# Mutating a nanobody against a bacterial DUF551 domain-containing protein

Target, a bacterial DUF551 domain-containing protein (possibly one domain of it): MTDWTNPTRKPRAYEPVTVQTEKGEEFHGLCWSKARGEFIEPISNSSAESVIGKITGWRYPDPEPDQTPAP

Starting nanobody (VHH), numbered sequentially along the chain: QVQLVESGGGLAKPGGSLRLSCVATGTSGRIFLMGWYRQAPGKDRELVAEIISNGIADYADSVKGRFTISRDDAKNAVYLQMSDLKSEDTAVYYCNILIYVRRGGYVEKYEYWGQGTRVTVSS

Here is the predicted structure of the unmutated complex.
């Protein structure tokens, strides 16, 4: 939970991650978009930093059991 | 259930053209990414082209300038216009899609694949 990766290293494209902002807030479910060159919210395909502020760290979330049927 | 149906494969001569189509049905949300992969005999499956929901596309170096990907979100369809075909383009072409769903405080990624359509380029 406290081991954040510096955004100069990018996560795998389009894989959901948790990010931390410069204010120390955490946001889940964001992705690095290779095509846009920025973090995005992938459901809306909207720029993350324009909404939540500067991202200072990211991490892959802990695995969850996949008991939900695919959409 | 989600289903992807590819069409448009077949036989072409070098320098020729083909247009692949893929239609997704059974989806309950917006499709974020649509793409085409290919697998030639004895080789690993490789990305050919992909396009995200705002229309930005990315291509493998081997097809840049010859292939164009496009999407029609009203039809949940993705297309691959292949021009200046070469023998090395011979492969089974697979369509895929990515969908994201928010479940609780998290986002889940789902990936679906078609059954493939064969493209053969020979003199």
């Amino acid at each position: 939970m406290t081991d954040w990766t510096n955004p100069t290293r990018k996560p795998r494209a389009y894989e959901p991650v948790t990010v931390q902002t410069e204010k120390g807030e955490e946001f889940h479910g964001l992705c690095w978009s290779k095509a846009r060159g920025e973090f995005i919210e992938p459901i809306s395909n909207s720029s993350a930093e324009s909404v939540i502020g500067k991202i200072t760290g990211w991490r892959y979330p802990d695995p969850e059991p996949d008991q939900t049927p695919a959409p | 259930q989600v289903q992807l149906v590819e069409s448009g494969g077949g036989l072409a001569k070098p320098g020729g053209s083909l247009r692949l189509s893929c239609v997704a049905t059974g989806t309950s949300g917006r499709i974020f990414l649509m793409g085409w992969y290919r697998q030639a005999p004895g080789k690993d499956r490789e990305l050919v082209a992909e396009i995200i929901s705002n229309g930005i596309a990315d291509y493998a170096d081997s097809v840049k300038g010859r292939f164009t990907i496009s999407r029609d979100d009203a039809k949940n369809a993705v297309y691959l216009q292949m021009s200046d075909l070469k023998s090395e383009d011979t492969a089974v072409y697979y369509c895929n899609i990515l969908i994201y769903v928010r479940r609780g405080g998290y986002v889940e990624k789902y990936e679906y694949w078609g059954q493939g359509t064969r493209v053969t380029v020979s003199s």

All structures and binding effects described here were predicted by computation, not measured.

## Tyr100Trp

Tyr100Trp greatly weakened predicted binding relative to the starting design. In the binder's CDR3, Tyr100 had hydrogen-bonded to the backbone of target Tyr14 and rested against Tyr14, Pro16, Cys31 and Pro42. The mutant could not be placed reliably on the target, perhaps because the indole was too large for this site. It was discarded.

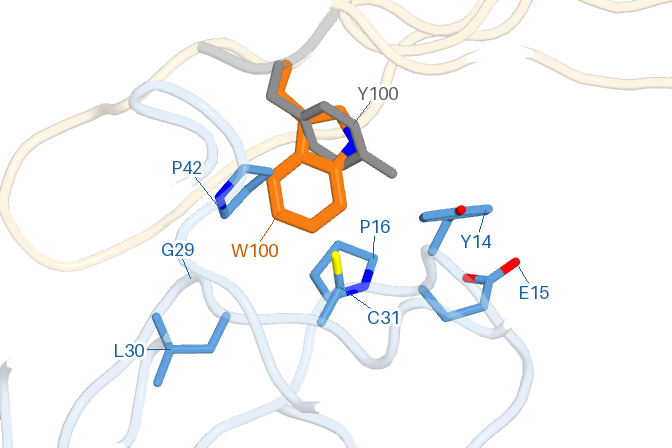
Binder Tyr100Trp near target Tyr14, Pro16, Cys31 and Pro42, with the old side chain gray, the new one orange and target residues blue. Here and below, any dashes link polar atoms that lie close in one sampled model; the description keeps to bonds found in a majority of the models.

## Tyr100Phe

Binding was modelled for Tyr100Phe, which helped. Phenylalanine gave up the hydrogen bond and the contact with target Cys31 but stayed against Tyr14, Pro16 and Pro42. These ring-shaped neighbours apparently suited a plain aromatic ring better than one with a hydroxyl to accommodate. This mutant became the best design so far.

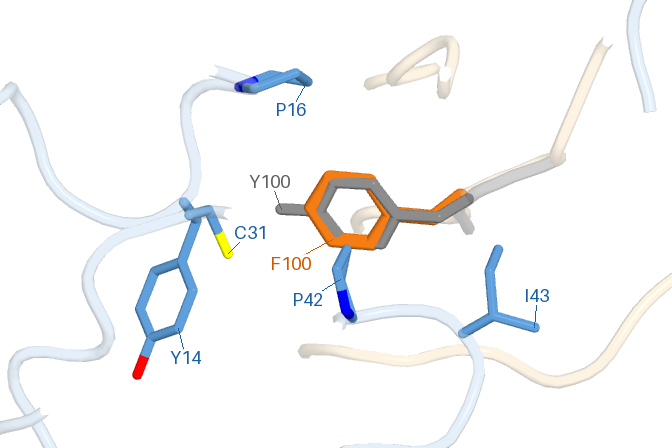
Binder Tyr100Phe among target Tyr14, Pro16, Cys31 and Pro42.

## Asp58Asn and Tyr112Leu

Introducing Asp58Asn and Tyr112Leu brought a decline in predicted binding. In CDR2, neutral Asn58 lay against target Ala35, whereas aspartate had formed a salt bridge with Lys34. In CDR3, Leu112 lost the tyrosine's hydrogen bond to the backbone of target Pro71, and binder Ile52 also left target Tyr14. Either mutation could have been responsible, and neither was kept.

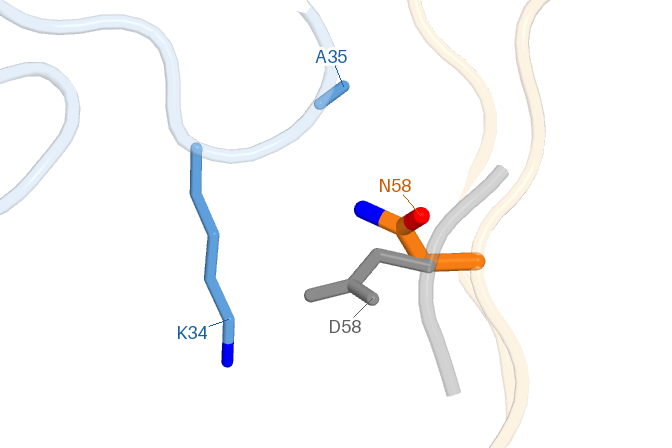
Binder Asp58Asn beside target Lys34 and Ala35.

## Leu98Lys

The sequence containing Leu98Lys was predicted to bind much more loosely and was dropped. Both side chains at this CDR3 position only grazed target Tyr14. Elsewhere, binder Phe100 gained target Cys31 and binder Ile52 lost target Ala35. These small shifts did not explain the size of the loss, though a charge may have been poorly tolerated at the base of the loop.

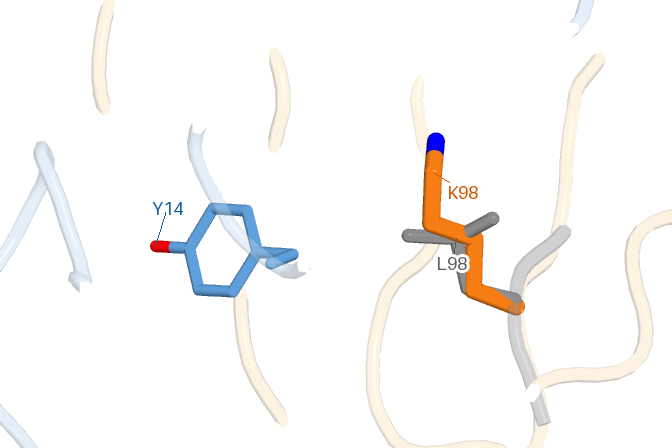
Binder Leu98Lys near target Tyr14.

## Arg102Ile and Lys109Arg

The computed outcome of Arg102Ile with Lys109Arg was a loss of target engagement. Ile102 still touched target Ile43 but could not replace the arginine's salt bridge with Glu41. Arg109 stayed against target Pro16, exchanging the lysine's salt bridge with Glu15 for a hydrogen bond to the Tyr14 backbone. Losing two charge pairs from CDR3 was a plausible cause, though their shares were not separated. Both mutations were discarded.

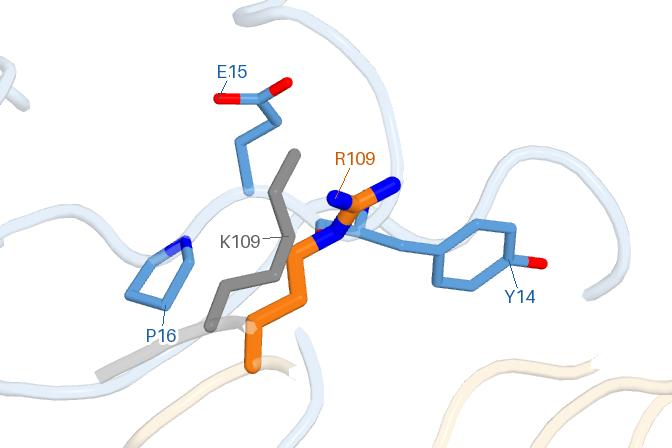
Binder Lys109Arg beside target Tyr14, Glu15 and Pro16.

## Leu33Gly

The Leu33Gly mutant was predicted to perform about on par with the best design so far, and did not replace it. Glycine removed this CDR1 residue's contact with target Tyr14, while binder Tyr106 and Val107 picked up target Pro61 and Pro16, respectively. The leucine may have contributed little, or the new contacts may have compensated.

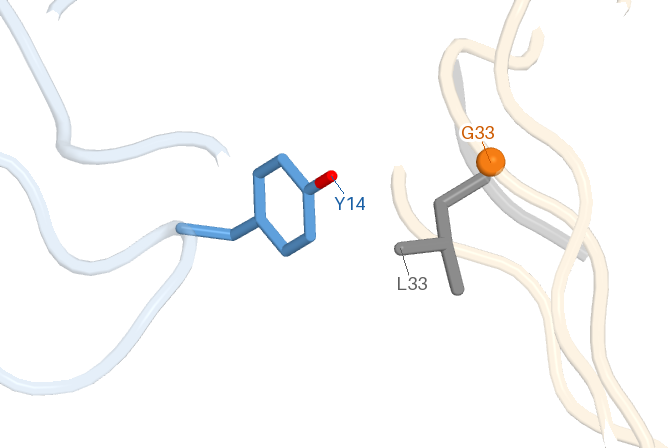
Binder Leu33Gly near target Tyr14.

## Phe100Ser

Phe100Ser sharply weakened predicted binding and was rejected. No dependable binding arrangement emerged for the mutant. A small polar serine presumably could not cover the surface that phenylalanine had covered on target Tyr14, Pro16 and Pro42. Together with the tryptophan result, this suggested a site sized for a single aromatic ring.

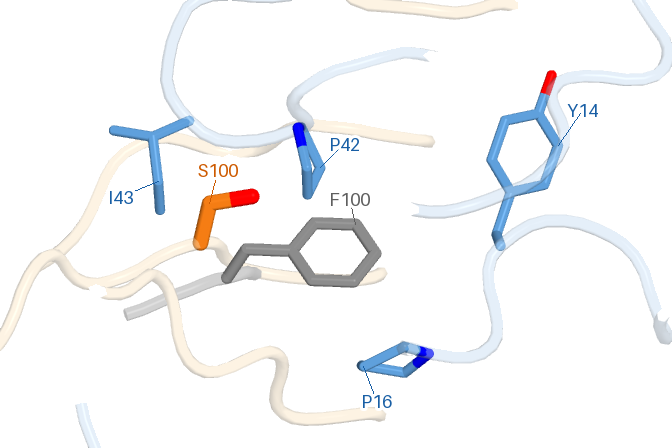
Binder Phe100Ser, laid onto the earlier design's pose, with target Tyr14, Pro16 and Pro42.

## Ile56Arg

Binding was computed for Ile56Arg, which hurt it. Ile56 in CDR2 had made a nonpolar contact with target Ala35, whereas arginine lay against target Arg36. Giving up that contact and bringing two positive charges together probably accounted for the loss. Isoleucine was retained.

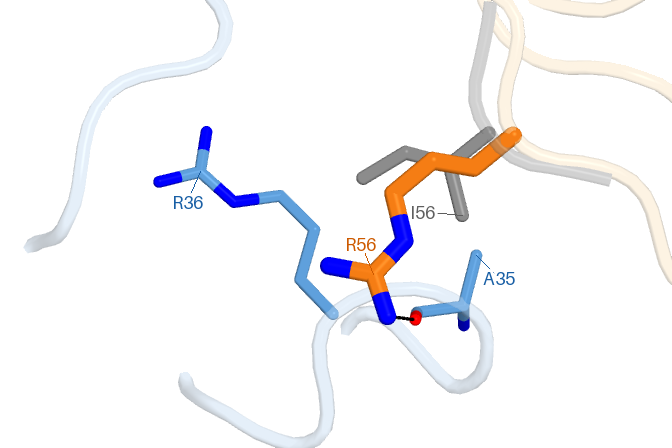
Binder Ile56Arg beside target Ala35 and Arg36.

## Phe32Trp

Introducing Phe32Trp produced a steep decline in predicted binding. Phe32 in CDR1 had nestled against target Tyr14, Ile40, Pro42 and Asn45. Tryptophan kept the first three contacts and hydrogen-bonded to Asn45 and the Pro42 backbone. However, binder Ile52 lost target Tyr14 and Ala35, and binder Asp58 lost its salt bridge with target Lys34. The larger ring seemed to gain local bonds at the cost of displacing CDR2, and it was not kept.

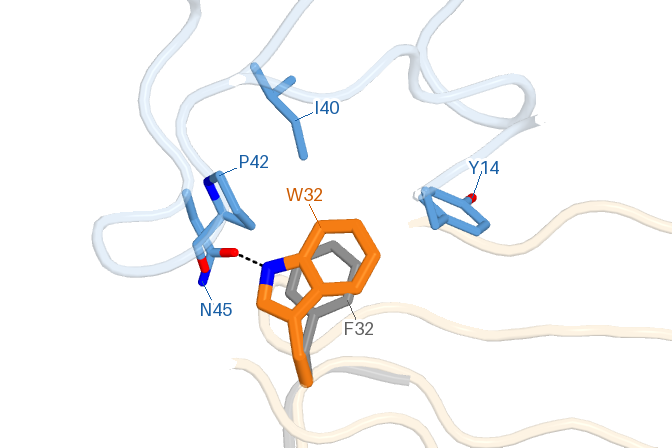
Binder Phe32Trp among target Tyr14, Ile40, Pro42 and Asn45.

## Arg102Gly and Tyr110Leu

The sequence containing Arg102Gly and Tyr110Leu bound far more loosely in the prediction. Gly102 lost the salt bridge with target Glu41 and only brushed Ile43. Leu110 made no lasting contact where tyrosine had lain against target Ala70 and Pro71. Glycine may also have made CDR3 more flexible, but the two mutations' effects could not be told apart. Neither was carried forward.

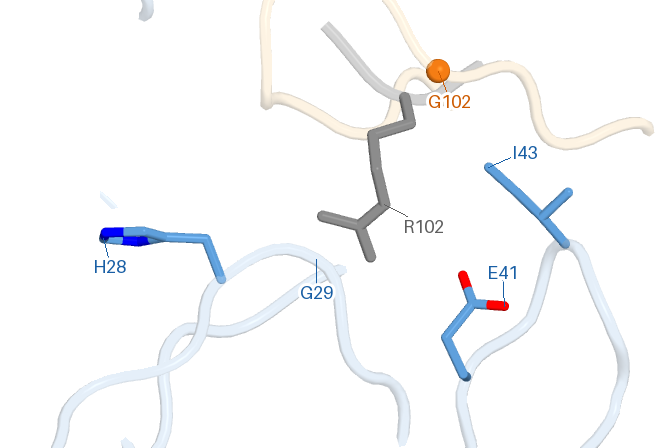
Binder Arg102Gly near target Glu41 and Ile43.

## Phe100Tyr and Val107Ala

The predicted outcome of Phe100Tyr with Val107Ala was a large loss of engagement, and the pair was rejected. The mutant had no trustworthy placement, so its contacts could not be read. Tyr100 had supported a defined complex in the starting design, which cast suspicion on shortening Val107, previously against target Gly29, or on the combination.

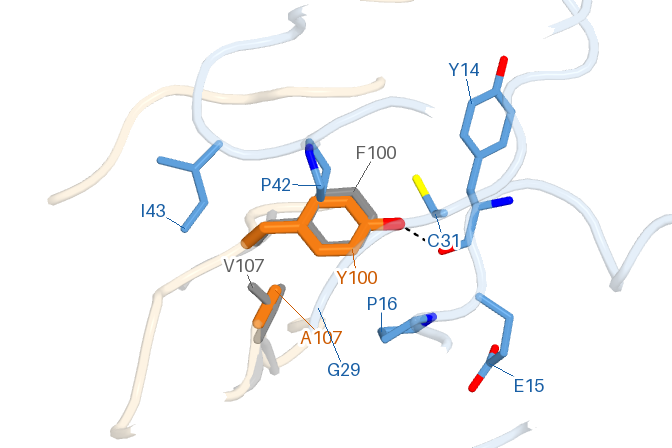
Binder Phe100Tyr and Val107Ala with target Tyr14, Pro16, Gly29 and Pro42.

## Phe100Trp and Tyr106Ser

The mutant with Phe100Trp and Tyr106Ser was predicted to perform far worse than the best design so far, and was dropped. Its position on the target was again uncertain. Serine removed the CDR3 ring that had touched target His28, but Trp100 had already been very damaging alone, so little could be inferred about position 106.

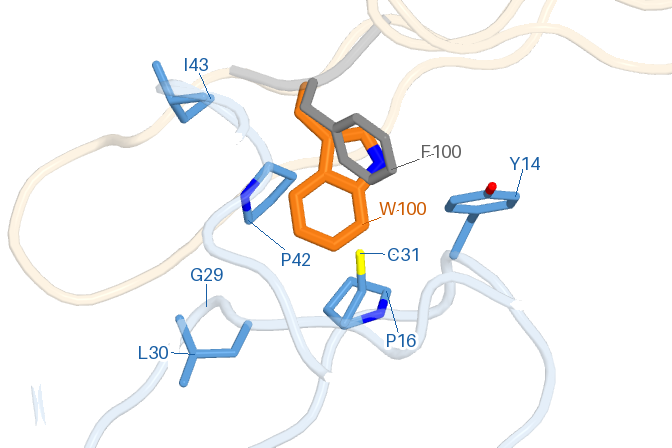
Binder Phe100Trp with target Tyr14, Pro16, Cys31 and Pro42.

## Val107Ala

Val107Ala alone greatly weakened predicted binding and was not kept. Alanine remained against target Gly29 and also reached Pro42 and Ile43, while binder Phe100 lost target Pro16. The branched valine may have acted as a spacer that held CDR3 in register. Extra contacts for the mutated residue did not mean a better interface.

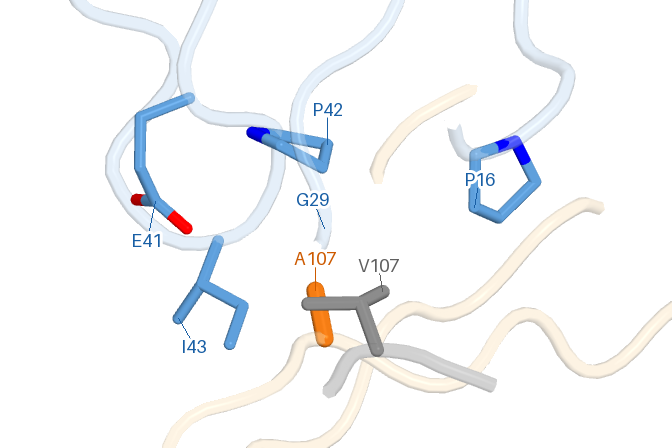
Binder Val107Ala among target Pro16, Gly29, Pro42 and Ile43.

## Gly105Pro and Glu108Arg

Binding was modelled for Gly105Pro with Glu108Arg, and the pair helped. Glu108 had made no persistent contact, whereas Arg108 formed a salt bridge with target Asp66, in an acidic stretch that includes Glu64. Pro105 only skimmed target His28 and Gly29 but may have stiffened CDR3. Neither mutation was tested alone, so the gain belonged to the pair. Both joined Phe100 in the best design so far.

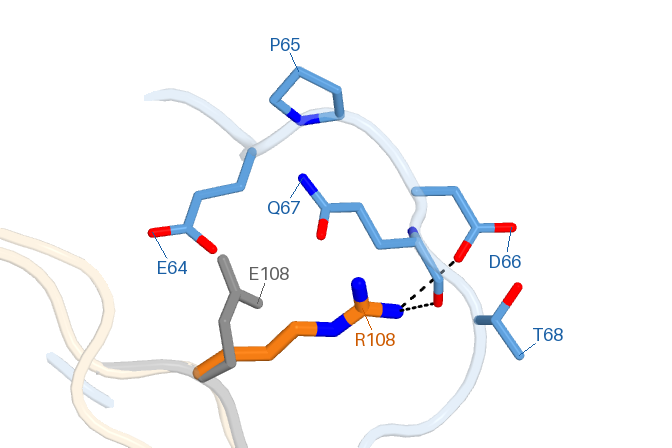
Binder Glu108Arg near target Glu64, Pro65 and Asp66.

## Val101Trp

Introducing Val101Trp led to a decline in predicted binding. Val101 in CDR3 had made only glancing contact with target Ile43, while tryptophan reached Pro71 at the end of the target sequence. The contacts did not explain the loss, although replacing a β-branched residue might have altered the loop's shape. Valine stayed.

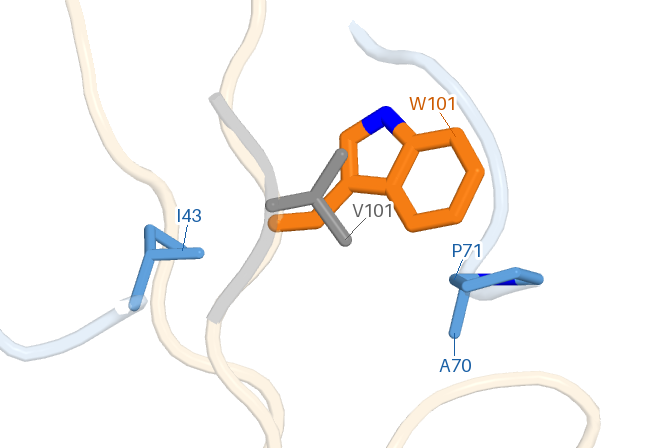
Binder Val101Trp with target Ile43, Ala70 and Pro71.

## Ile52Asn

The sequence containing Ile52Asn was expected to bind much more loosely and was discarded. Ile52 in CDR2 had fitted against target Tyr14, Ala35 and Arg36, whereas asparagine was only marginally in contact with Ala35 and Asn45. Binder Ile99 also lost target Pro71. The polar amide was apparently a poor substitute for a hydrophobic side chain bridging two target loops.

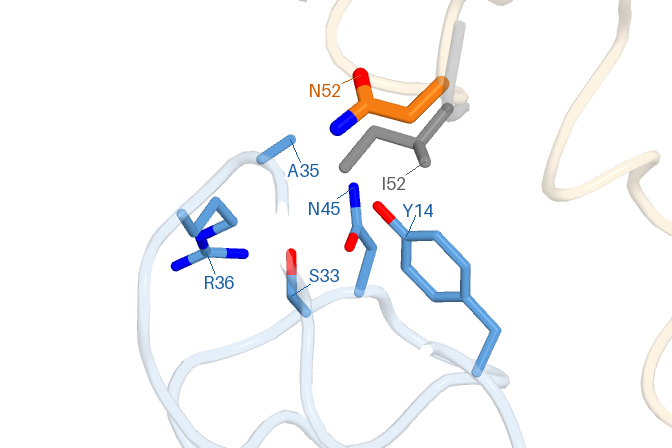
Binder Ile52Asn among target Tyr14, Ala35, Arg36 and Asn45.

## Tyr110Leu

The computed outcome of Tyr110Leu alone was a loss of engagement. Tyr110 had lain along target Pro69, Ala70 and Pro71, and leucine held none of them. Binder Leu98 and Ile99 also lost target Tyr14 and Pro71, respectively. A flat aromatic face probably suited this proline-rich tail better than an aliphatic branch, and tyrosine was retained.

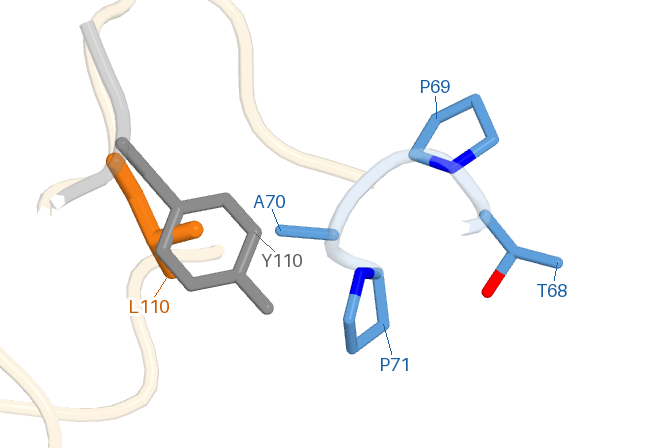
Binder Tyr110Leu beside target Pro69, Ala70 and Pro71.

## Val101Tyr

The Val101Tyr mutant was predicted to perform worse than the best design so far and was set aside. Tyrosine reached target Ala70, but binder Leu98 lost target Tyr14 and binder Ile99 lost target Pro71. As with tryptophan, a large ring here touched the target's tail without benefit, possibly because it disturbed the neighbouring loop residues.

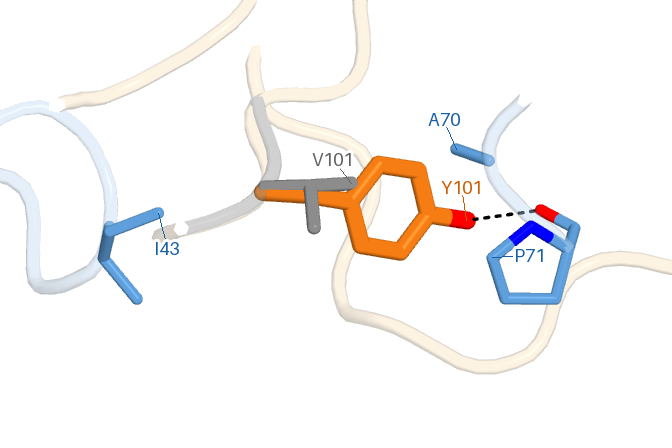
Binder Val101Tyr with target Ile43, Ala70 and Pro71.

## Leu33Val and Glu50Arg

Leu33Val with Glu50Arg weakened predicted binding, and neither was kept. Val33 preserved the contact with target Tyr14. Arg50 in CDR2 also lay against Tyr14, but the glutamate's salt bridge with target Lys34 was gone. Binder Asp58 lost Lys34 too, and binder Ser53 lost its hydrogen bond to target Asn45. Since position 33 had tolerated glycine, the charge reversal was the likelier cause, though it was not isolated.

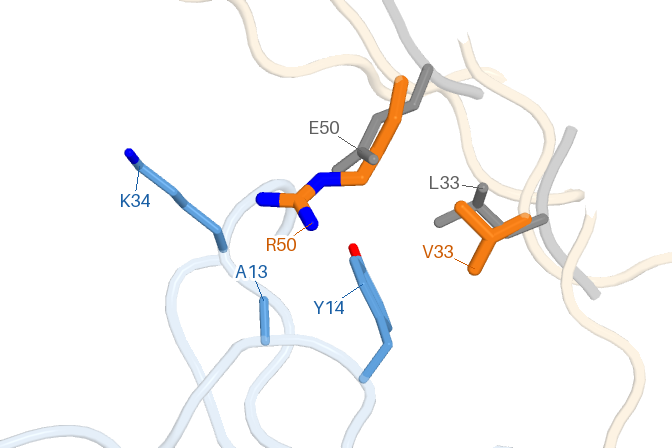
Binder Glu50Arg and Leu33Val near target Tyr14 and Lys34.

## The final design

The best design overall carried Tyr100Phe, Gly105Pro and Glu108Arg. It was predicted to bind far better than the starting nanobody, with moderate confidence in the modelled interface.

Final sequence: QVQLVESGGGLAKPGGSLRLSCVATGTSGRIFLMGWYRQAPGKDRELVAEIISNGIADYADSVKGRFTISRDDAKNAVYLQMSDLKSEDTAVYYCNILIFVRRGPYVRKYEYWGQGTRVTVSS

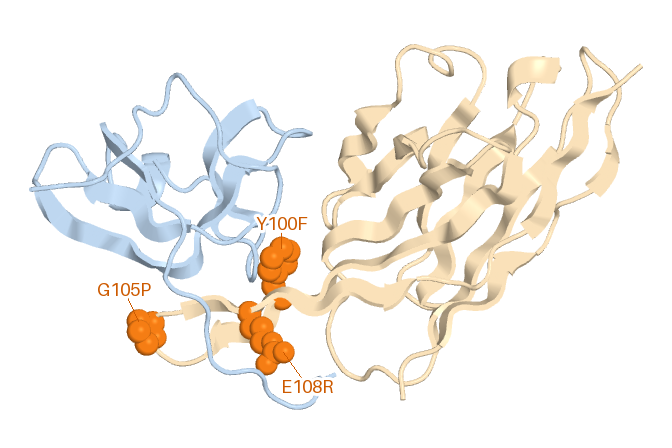
The whole final complex, with the target pale blue, the binder pale orange and the side chains that differ from the start shown as orange spheres.

## What this target wants from a binder

The predictions favored closely fitted hydrophobic side chains around target Tyr14 and Pro42: phenylalanine at binder positions 32 and 100, and isoleucine at 52. Tryptophan at 32 or 100, serine at 100 and asparagine at 52 were all very costly. Binder Val107 against target Gly29, Ile56 against Ala35 and Tyr110 along the proline-rich tail also appeared worth keeping, while Leu33 seemed dispensable.

Around this core, the predictions favored complementary charges. Binder Glu50 and Asp58 paired with target Lys34, and binder Arg102, Lys109 and Arg108 paired with target Glu41, Glu15 and Asp66, respectively. The evidence came from double mutants, including the one that brought in Arg108 with Pro105, so the worth of each salt bridge remained uncertain.

The predictions argued against a positive charge at binder position 56 or 98, a large aromatic ring at 101, and any new contact gained by unseating the rest of the interface.